Side-chain changes in an antibody Fv designed against a HicA family toxin

The target is a type II toxin-antitoxin system HicA family toxin from Methanococcus maripaludis.

Target sequence: MGNSYKIRKVKSSMKKKGFEEENGGNHLKYYFQDENGNRTSVFTVMSHSWLELKDPYISKISKELNFDDKNQFEKYIECTFSKIDYINVLKKKGILTKE

Starting Fv, numbered sequentially along each chain: VH: EVQLQQSGAELVKPGASVKLSCTASGFTIRDYDMHWVKQRPEQGLEWIGRIYAKEGSIKYDPKFQGKATITADTSSNTAYLQLSSLTSEDTAVYYCARDMTLEYWGQGTTLTVSS VL: DIVLTQSQKFMSTSVGDRVSVTCKASQNVIFKLAWYQQKPGQSPKALIYSADDRESGVPDRFTGSGSGTDFTLTISNVQSEDLAEYFCQQYNSLPLTFGGGTKLEIK

Folding the sequences together gives this model.
Amino acid sequence: MGNSYKIRKVKSSMKKKGFEEENGGNHLKYYFQDENGNRTSVFTVMSHSWLELKDPYISKISKELNFDDKNQFEKYIECTFSKIDYINVLKKKGILTKE
Amino acid sequence: EVQLQQSGAELVKPGASVKLSCTASGFTIRDYDMHWVKQRPEQGLEWIGRIYAKEGSIKYDPKFQGKATITADTSSNTAYLQLSSLTSEDTAVYYCARDMTLEYWGQGTTLTVSS
Amino acid sequence: DIVLTQSQKFMSTSVGDRVSVTCKASQNVIFKLAWYQQKPGQSPKALIYSADDRESGVPDRFTGSGSGTDFTLTISNVQSEDLAEYFCQQYNSLPLTFGGGTKLEIK
């Protein structure tokens, strides 16, 4: 069963939880900011024209953002997987430093 | 409209230095990764480095460490590539491009290093 | 460094045909792969980002596919203006790296 999310909710959740939106004309980029407010290499790209986010794009974005699986990303959108939980995933994977 | 306008062609002698420019319109370079790419017919496209002026963050391909110096002047909305100790291997077309996906490219600057 | 290999250096086709340009990455780049078109005497133009997402204004006859290490740019209903060189590029990690290019000739 595939979920569908209003794109406004996805964007709002990402910005609340540490992503900065970069409006690039052709499409939008969302870069994760580390604990010091500095841009990391973790980002994804979204279309200006999307109204909803659904599979296969949910799965694609979750992989681009280094979530363990699609379910983690969906919990992140639903605010039941915290920014701290996400930082810990990134640190475990060596994408952010543990120190 | 986003545009990247690069400086004109350069003819320089071996051993000299040159500074190439890339002026942006339609966006503020401070807020975007700005990349430099070298193109030669036989060697294809090679990434030189990028600057993210908002954080003062600069990264180079190791092959260009010591050859290339990337800077930006946010007041003039211009990124720069300086190449030092020029040799014939530096003869190429140089592009600037915006962001990790290189979504906008300048028109290119032809550099010829000739004795 | 992540090496991108485009095994086809030259391809020749006719208007109306369907052609596929391949790109193989030496390491998993997930979906972080872009395709560019460079016409003679011009700078590269972005076609595809995120492996299969078309840039704005790019005709729908250009289709990207693949993930991980194996990627394909497919041009259906080839047009005479598609005469160009096509490059893949990965942005999974720095340094950014490019495929060697595939020159498409139209008979």
């Amino acid at each position: 069963m595939g979920n569908s999310y209003k794109i406004r909710k996805v964007k709002s959740s990402m910005k609340k939880k540490g992503f900065e939106e970069e409006n690039g004309g052709n499409h939008l980029k969302y870069y994760f900011q580390d604990e010091n407010g500095n841009r990391t290499s973790v980002f994804t790209v979204m279309s200006h024209s999307w109204l909803e986010l659904k599979d296969p794009y949910i799965s694609k974005i979750s992989k681009e953002l280094n979530f363990d699986d699609k379910n983690q990303f969906e919990k992140y959108i639903e605010c039941t997987f915290s920014k701290i939980d996400y930082i810990n995933v990134l640190k475990k994977k060596g994408i952010l430093t543990k120190e | 409209e986003v545009q990247l306008q690069q400086s004109g062609a350069e003819l320089v002698k071996p051993g000299a230095s040159v500074k190439l420019s890339c002026t942006a319109s339609g966006f503020t370079i401070r807020d975007y990764d700005m990349h430099w790419v070298k193109q030669r017919p036989e060697q294809g496209l090679e990434w030189i480095g990028r600057i993210y002026a908002k954080e003062g963050s600069i990264k180079y391909d190791p092959k260009f460490q010591g050859k290339a110096t990337i800077t930006a002047d946010t007041s003039s909305n211009t990124a720069y590539l300086q190449l030092s100790s020029l040799t014939s291997e530096d003869t190429a077309v140089y592009y600037c491009a915006r962001d990790m996906t290189l979504e906008y490219w300048g028109q290119g600057t032809t550099l010829t290093v000739s004795s | 460094d992540i090496v991108l290999t485009q095994s086809q250096k030259f391809m020749s086709t006719s208007v109306g045909d369907r052609v596929s340009v391949t790109c193989k990455a030496s390491q998993n780049v997930i979906f972080k792969l872009a395709w560019y078109q460079q016409k003679p005497g011009q700078s590269p133009k972005a076609l595809i980002y995120s492996a299969d997402d078309r840039e704005s204004g790019v005709p729908d006859r250009f289709t990207g596919s693949g993930s991980g290490t194996d990627f394909t740019l497919t041009i259906s209903n080839v047009q005479s203006e598609d005469l160009a060189e096509y490059f893949c590029q990965q942005y999974n990690s720095l340094p950014l790296t490019f495929g060697g290019g595939t020159k498409l000739e139209i008979k």

All structures and binding effects described here are predicted by computation, and none has been measured.

The first design combines VH Y52E with VL K32R/Y49R and is predicted to bind far worse than the starting Fv, the initial incumbent. Originally, VH Y52 in CDR-H2 rests against target R39, VL K32 in CDR-L1 hydrogen-bonds to the backbone of target E64, and framework residue VL Y49 lies on target H27 and V45. The variant cannot be placed reliably on the target. Replacing aromatic rings with charges may be costly, but the changes cannot be judged separately.

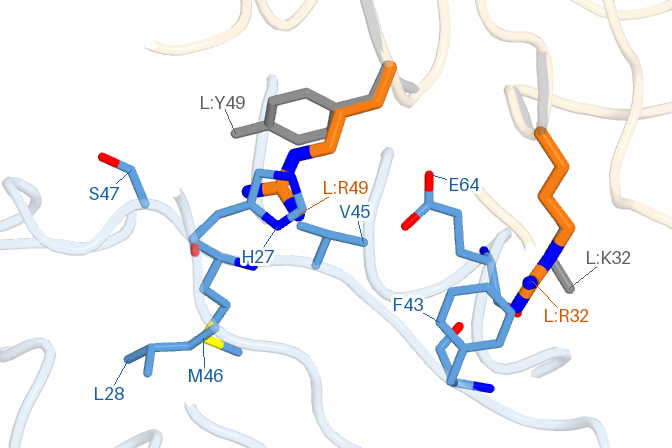
VL K32R/Y49R laid onto the earlier pose near target H27, V45 and E64, with old side chains gray, new ones orange and target residues blue. Here and below, any dashes link polar atoms that lie close in one sampled model; the text follows the consensus of the predictions, so the two can differ.

VH E55Y greatly underperforms the incumbent in silico. The CDR-H2 glutamate lies against target loop residues N38 and R39 and hydrogen-bonds to the R39 backbone. Tyrosine keeps the packing but bonds to the backbone of target G37 instead. The lost backbone bond may matter, or the ring may be too bulky for this loop.

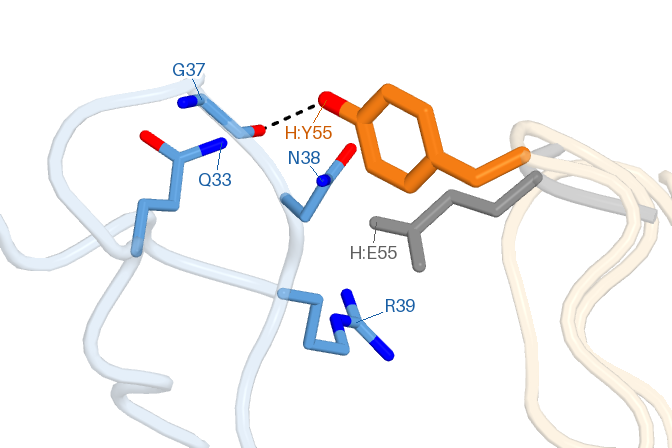
VH E55Y with target Q33, G37, N38 and R39.

With VH E55S and VL K32Y/S56Q, the Fv ranks far worse. The original residues meet the target at N38 and R39, at E64 and at N26, respectively. Serine may be too short to replace the glutamate, and tyrosine lacks the lysine's charge, but no dependable pose emerges to test either idea.

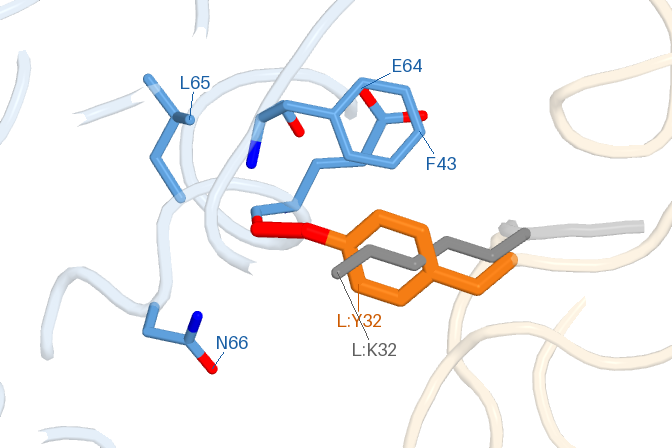
VL K32Y with target F43, E64, L65 and N66.

VH E55N together with VL Y91L gives a poorer predicted binder. Leucine in CDR-L3 still covers target F43, as tyrosine did. The shorter asparagine, however, only grazes target G37, N38 and R39 and loses the backbone bond. Insufficient reach is a plausible cause, although the leucine may contribute.

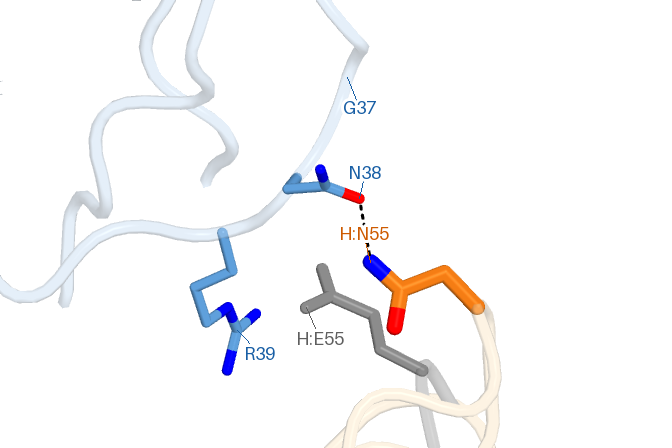
VH E55N with target G37, N38 and R39.

VH E55R alone is less likely to bind than the incumbent, by the model. Arginine leaves target N38 and R39 and bonds to the backbone of target N36 and G37. These bonds apparently do not compensate, and a positive charge may be unwelcome so near R39.

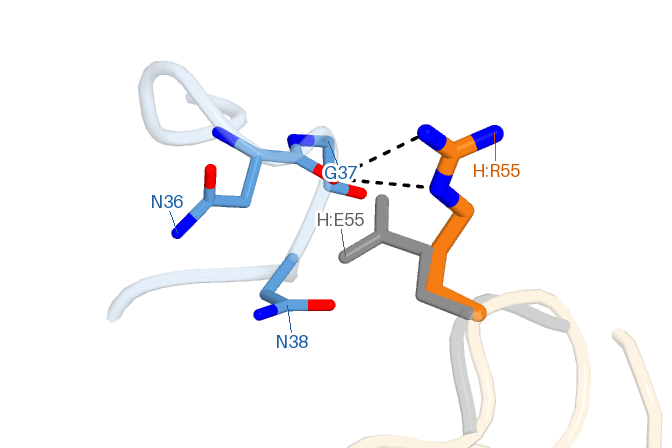
VH E55R near target N36, G37 and N38, with the old binder laid onto the new pose.

The ranking is essentially unchanged by VH Y32G. This CDR-H1 tyrosine packs against target E22 and bonds to the backbone of target N23, whereas glycine makes hardly any contact. New contacts from VH Y104 to target G25 and VL E55 to target N26 may offset the loss.

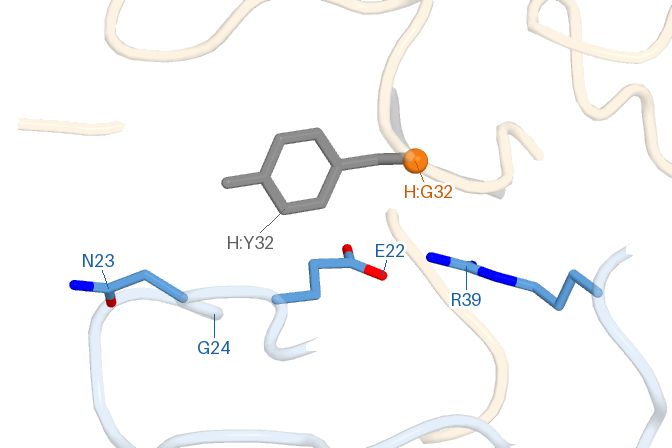
VH Y32G with target E22, N23, G24 and R39.

VH Y104I performs about as well as the incumbent in silico. Neither residue at this CDR-H3 position touches the target consistently, which probably explains the tolerance. The change is not retained.

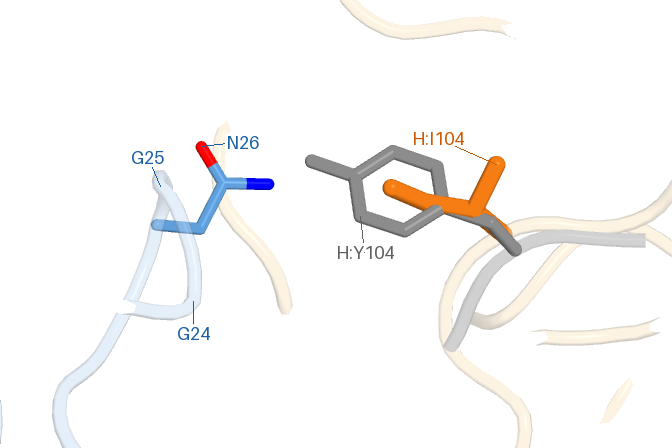
VH Y104I with target G24, G25 and N26.

The pairing of VH E55Q with VL D53E is predicted to bind better and becomes the incumbent. Glutamine keeps the packing on target N38 and R39 and the R39 backbone bond, while adding hydrogen bonds to target Q33 and the G37 backbone. It has glutamate's length, but its amide can donate hydrogen bonds as well as accept them. In CDR-L2, VL E53 preserves the aspartate's salt bridge to target K60. The new contacts point to the glutamine, although neither change is tested alone.

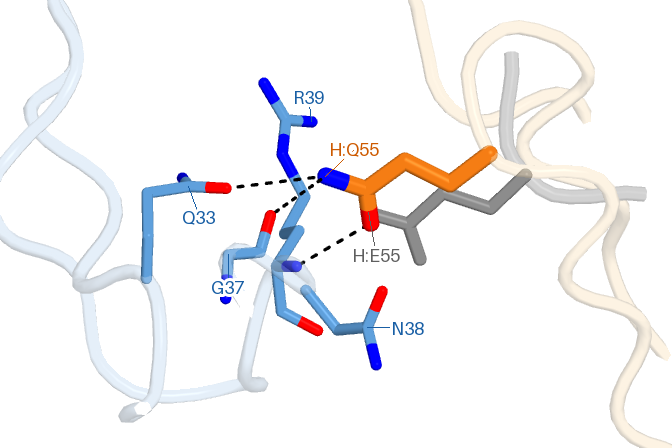
VH E55Q with target Q33, G37, N38 and R39.

Added to this incumbent, VL V29I/F31D/Y91H ranks better, and all three changes are carried forward. In CDR-L1, VL F31 lay against target helix residues K60 and K63. Aspartate instead forms a salt bridge with K60, despite sitting near the like charge of target E64. VL E53 gives up its own bridge to K60 and hydrogen-bonds to target Y57. VL H91 stays on target F43, and VL position 29 has no persistent contact before or after. The rearranged pairing along the helix may account for the gain, but the credit belongs to the set.

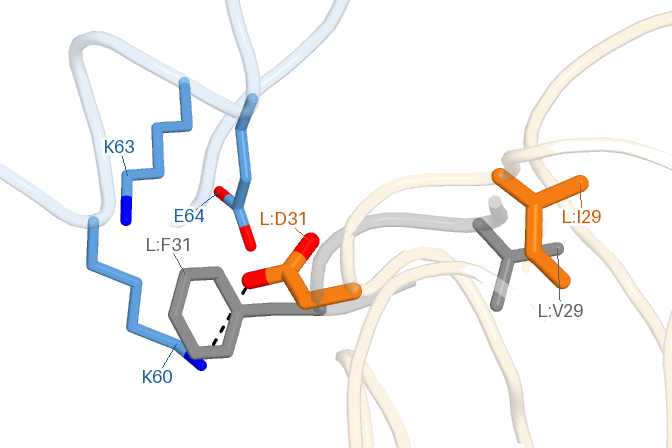
VL F31D and V29I with target K60, K63 and E64.

VH Y32R/T101V is a much poorer predicted binder than the new incumbent. Arginine keeps the tyrosine's contacts and adds a salt bridge to target E22, but it also approaches the positive charge of target K29. Valine in CDR-H3 packs on target F43 as threonine did. Nearby, VH D99 loses its packing on target K29 and its hydrogen bond to target Y31. Repulsion may outweigh the new bridge, though losing the threonine hydroxyl could also matter.

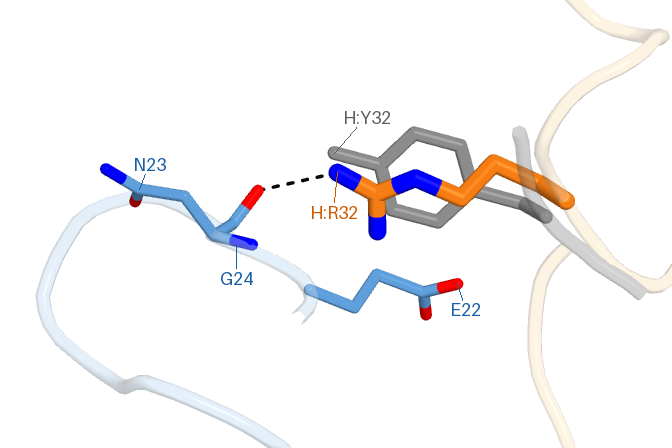
VH Y32R with target E22, N23 and G24.

The design carrying VH Y52F and VL Y49D also ranks far worse. In the incumbent, VH Y52 hydrogen-bonds to target E20 and R39. Phenylalanine still lies against R39 but has no hydroxyl to make those bonds. Aspartate at VL 49 loses the ring's contact with target V45 and finds no stable replacement. Either loss could explain the decline.

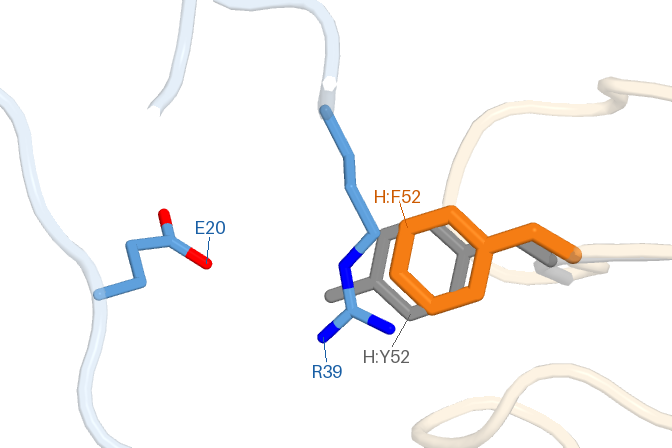
VH Y52F with target E20 and R39.

Combining VH Y52I with VL Y49R/D52N makes the Fv far less likely to bind, by the model. The same two tyrosines are removed, along with the charge through which VL D52 pairs with target K60. The resulting pose is too uncertain for new contacts to be assigned.

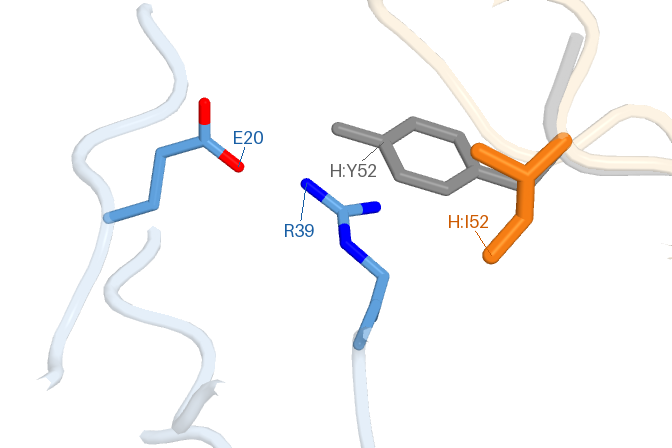
VH Y52I laid onto the earlier pose, with target E20 and R39.

VH Y32F outperforms the incumbent in silico and replaces it. Without the hydroxyl, the bond to the target N23 backbone disappears, but the ring now lies along target E22, N23 and G24. VH R98 also gains a hydrogen bond to the G24 backbone. Since even glycine was tolerated in the starting Fv, the tyrosine's bond seems dispensable, and phenylalanine may simply allow a closer fit.

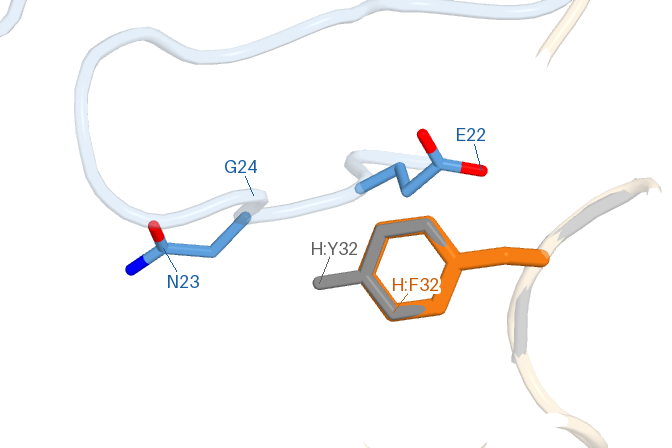
VH Y32F with target E22, N23 and G24.

VL I30Y is predicted to bind worse. Isoleucine in CDR-L1 rests on target K63, whereas tyrosine reaches toward target K93 and I95 and bonds to the K93 backbone. Although other contacts form, VL D31 loses its bridge to target K60 and VH M100 leaves target F43. The larger side chain may shift the Fv away from a more favorable position.

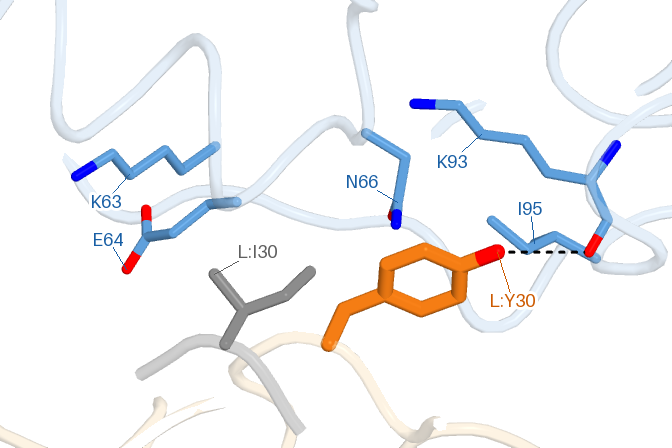
VL I30Y with target K63, E64, N66, K93 and I95.

VL D31Y/K32T likewise underperforms the incumbent in silico. Tyrosine spreads over target K60, K63 and E64 but cannot keep the aspartate's salt bridge, and VL E53 resumes pairing with K60. Threonine loses the lysine's packing and backbone bond at target E64. The added aromatic contact appears not to repay these combined losses.

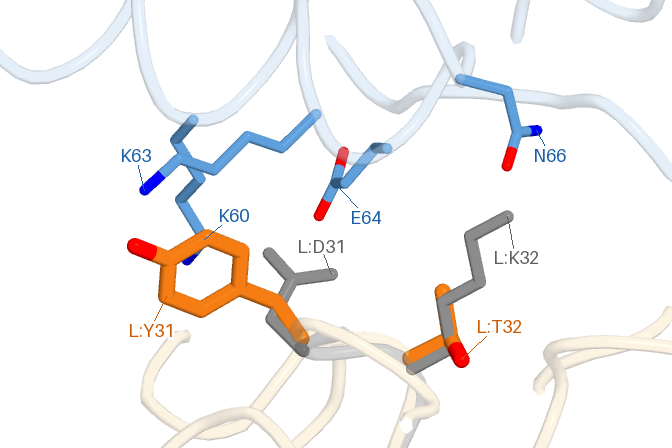
VL D31Y/K32T with target K60, K63, E64 and N66.

The best design overall carries VH Y32F/E55Q and VL V29I/F31D/D53E/Y91H. It ranks far better than the starting Fv, and its interface is modelled with confidence.

Final Fv: VH: EVQLQQSGAELVKPGASVKLSCTASGFTIRDFDMHWVKQRPEQGLEWIGRIYAKQGSIKYDPKFQGKATITADTSSNTAYLQLSSLTSEDTAVYYCARDMTLEYWGQGTTLTVSS VL: DIVLTQSQKFMSTSVGDRVSVTCKASQNIIDKLAWYQQKPGQSPKALIYSADERESGVPDRFTGSGSGTDFTLTISNVQSEDLAEYFCQQHNSLPLTFGGGTKLEIK

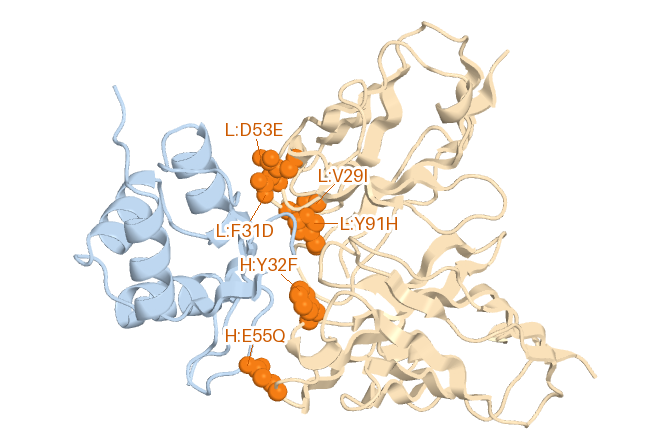
The final complex, with the target pale blue, the binder pale orange and side chains that differ from the start shown as orange spheres.

Against this target, the predictions favor acidic side chains facing its exposed basic residues: VH D33 at R39, VH D99 and E103 at K29, and VL D31 and D52 at K60. VH K54 supplies the opposite charge for target E20. Target F43 is covered by VH M100, VH T101 and VL H91, although these positions are never changed in isolation. The clearest preferences are an unhydroxylated ring at VH 32, along target E22 to G24, and isoleucine over tyrosine at VL 30. At VH 55, the models favor a polar side chain of glutamate's length that reaches the target R39 backbone, with glutamine in the best design.

The predictions argue against shorter, aromatic or basic residues at VH 55, and suggest caution with a positive charge near target K29. They also favor keeping VH Y52, VL Y49 and VL K32, since every design replacing any of them ranks worse, albeit always alongside other changes. A new contact appears to be of little value when it displaces those that already position the Fv.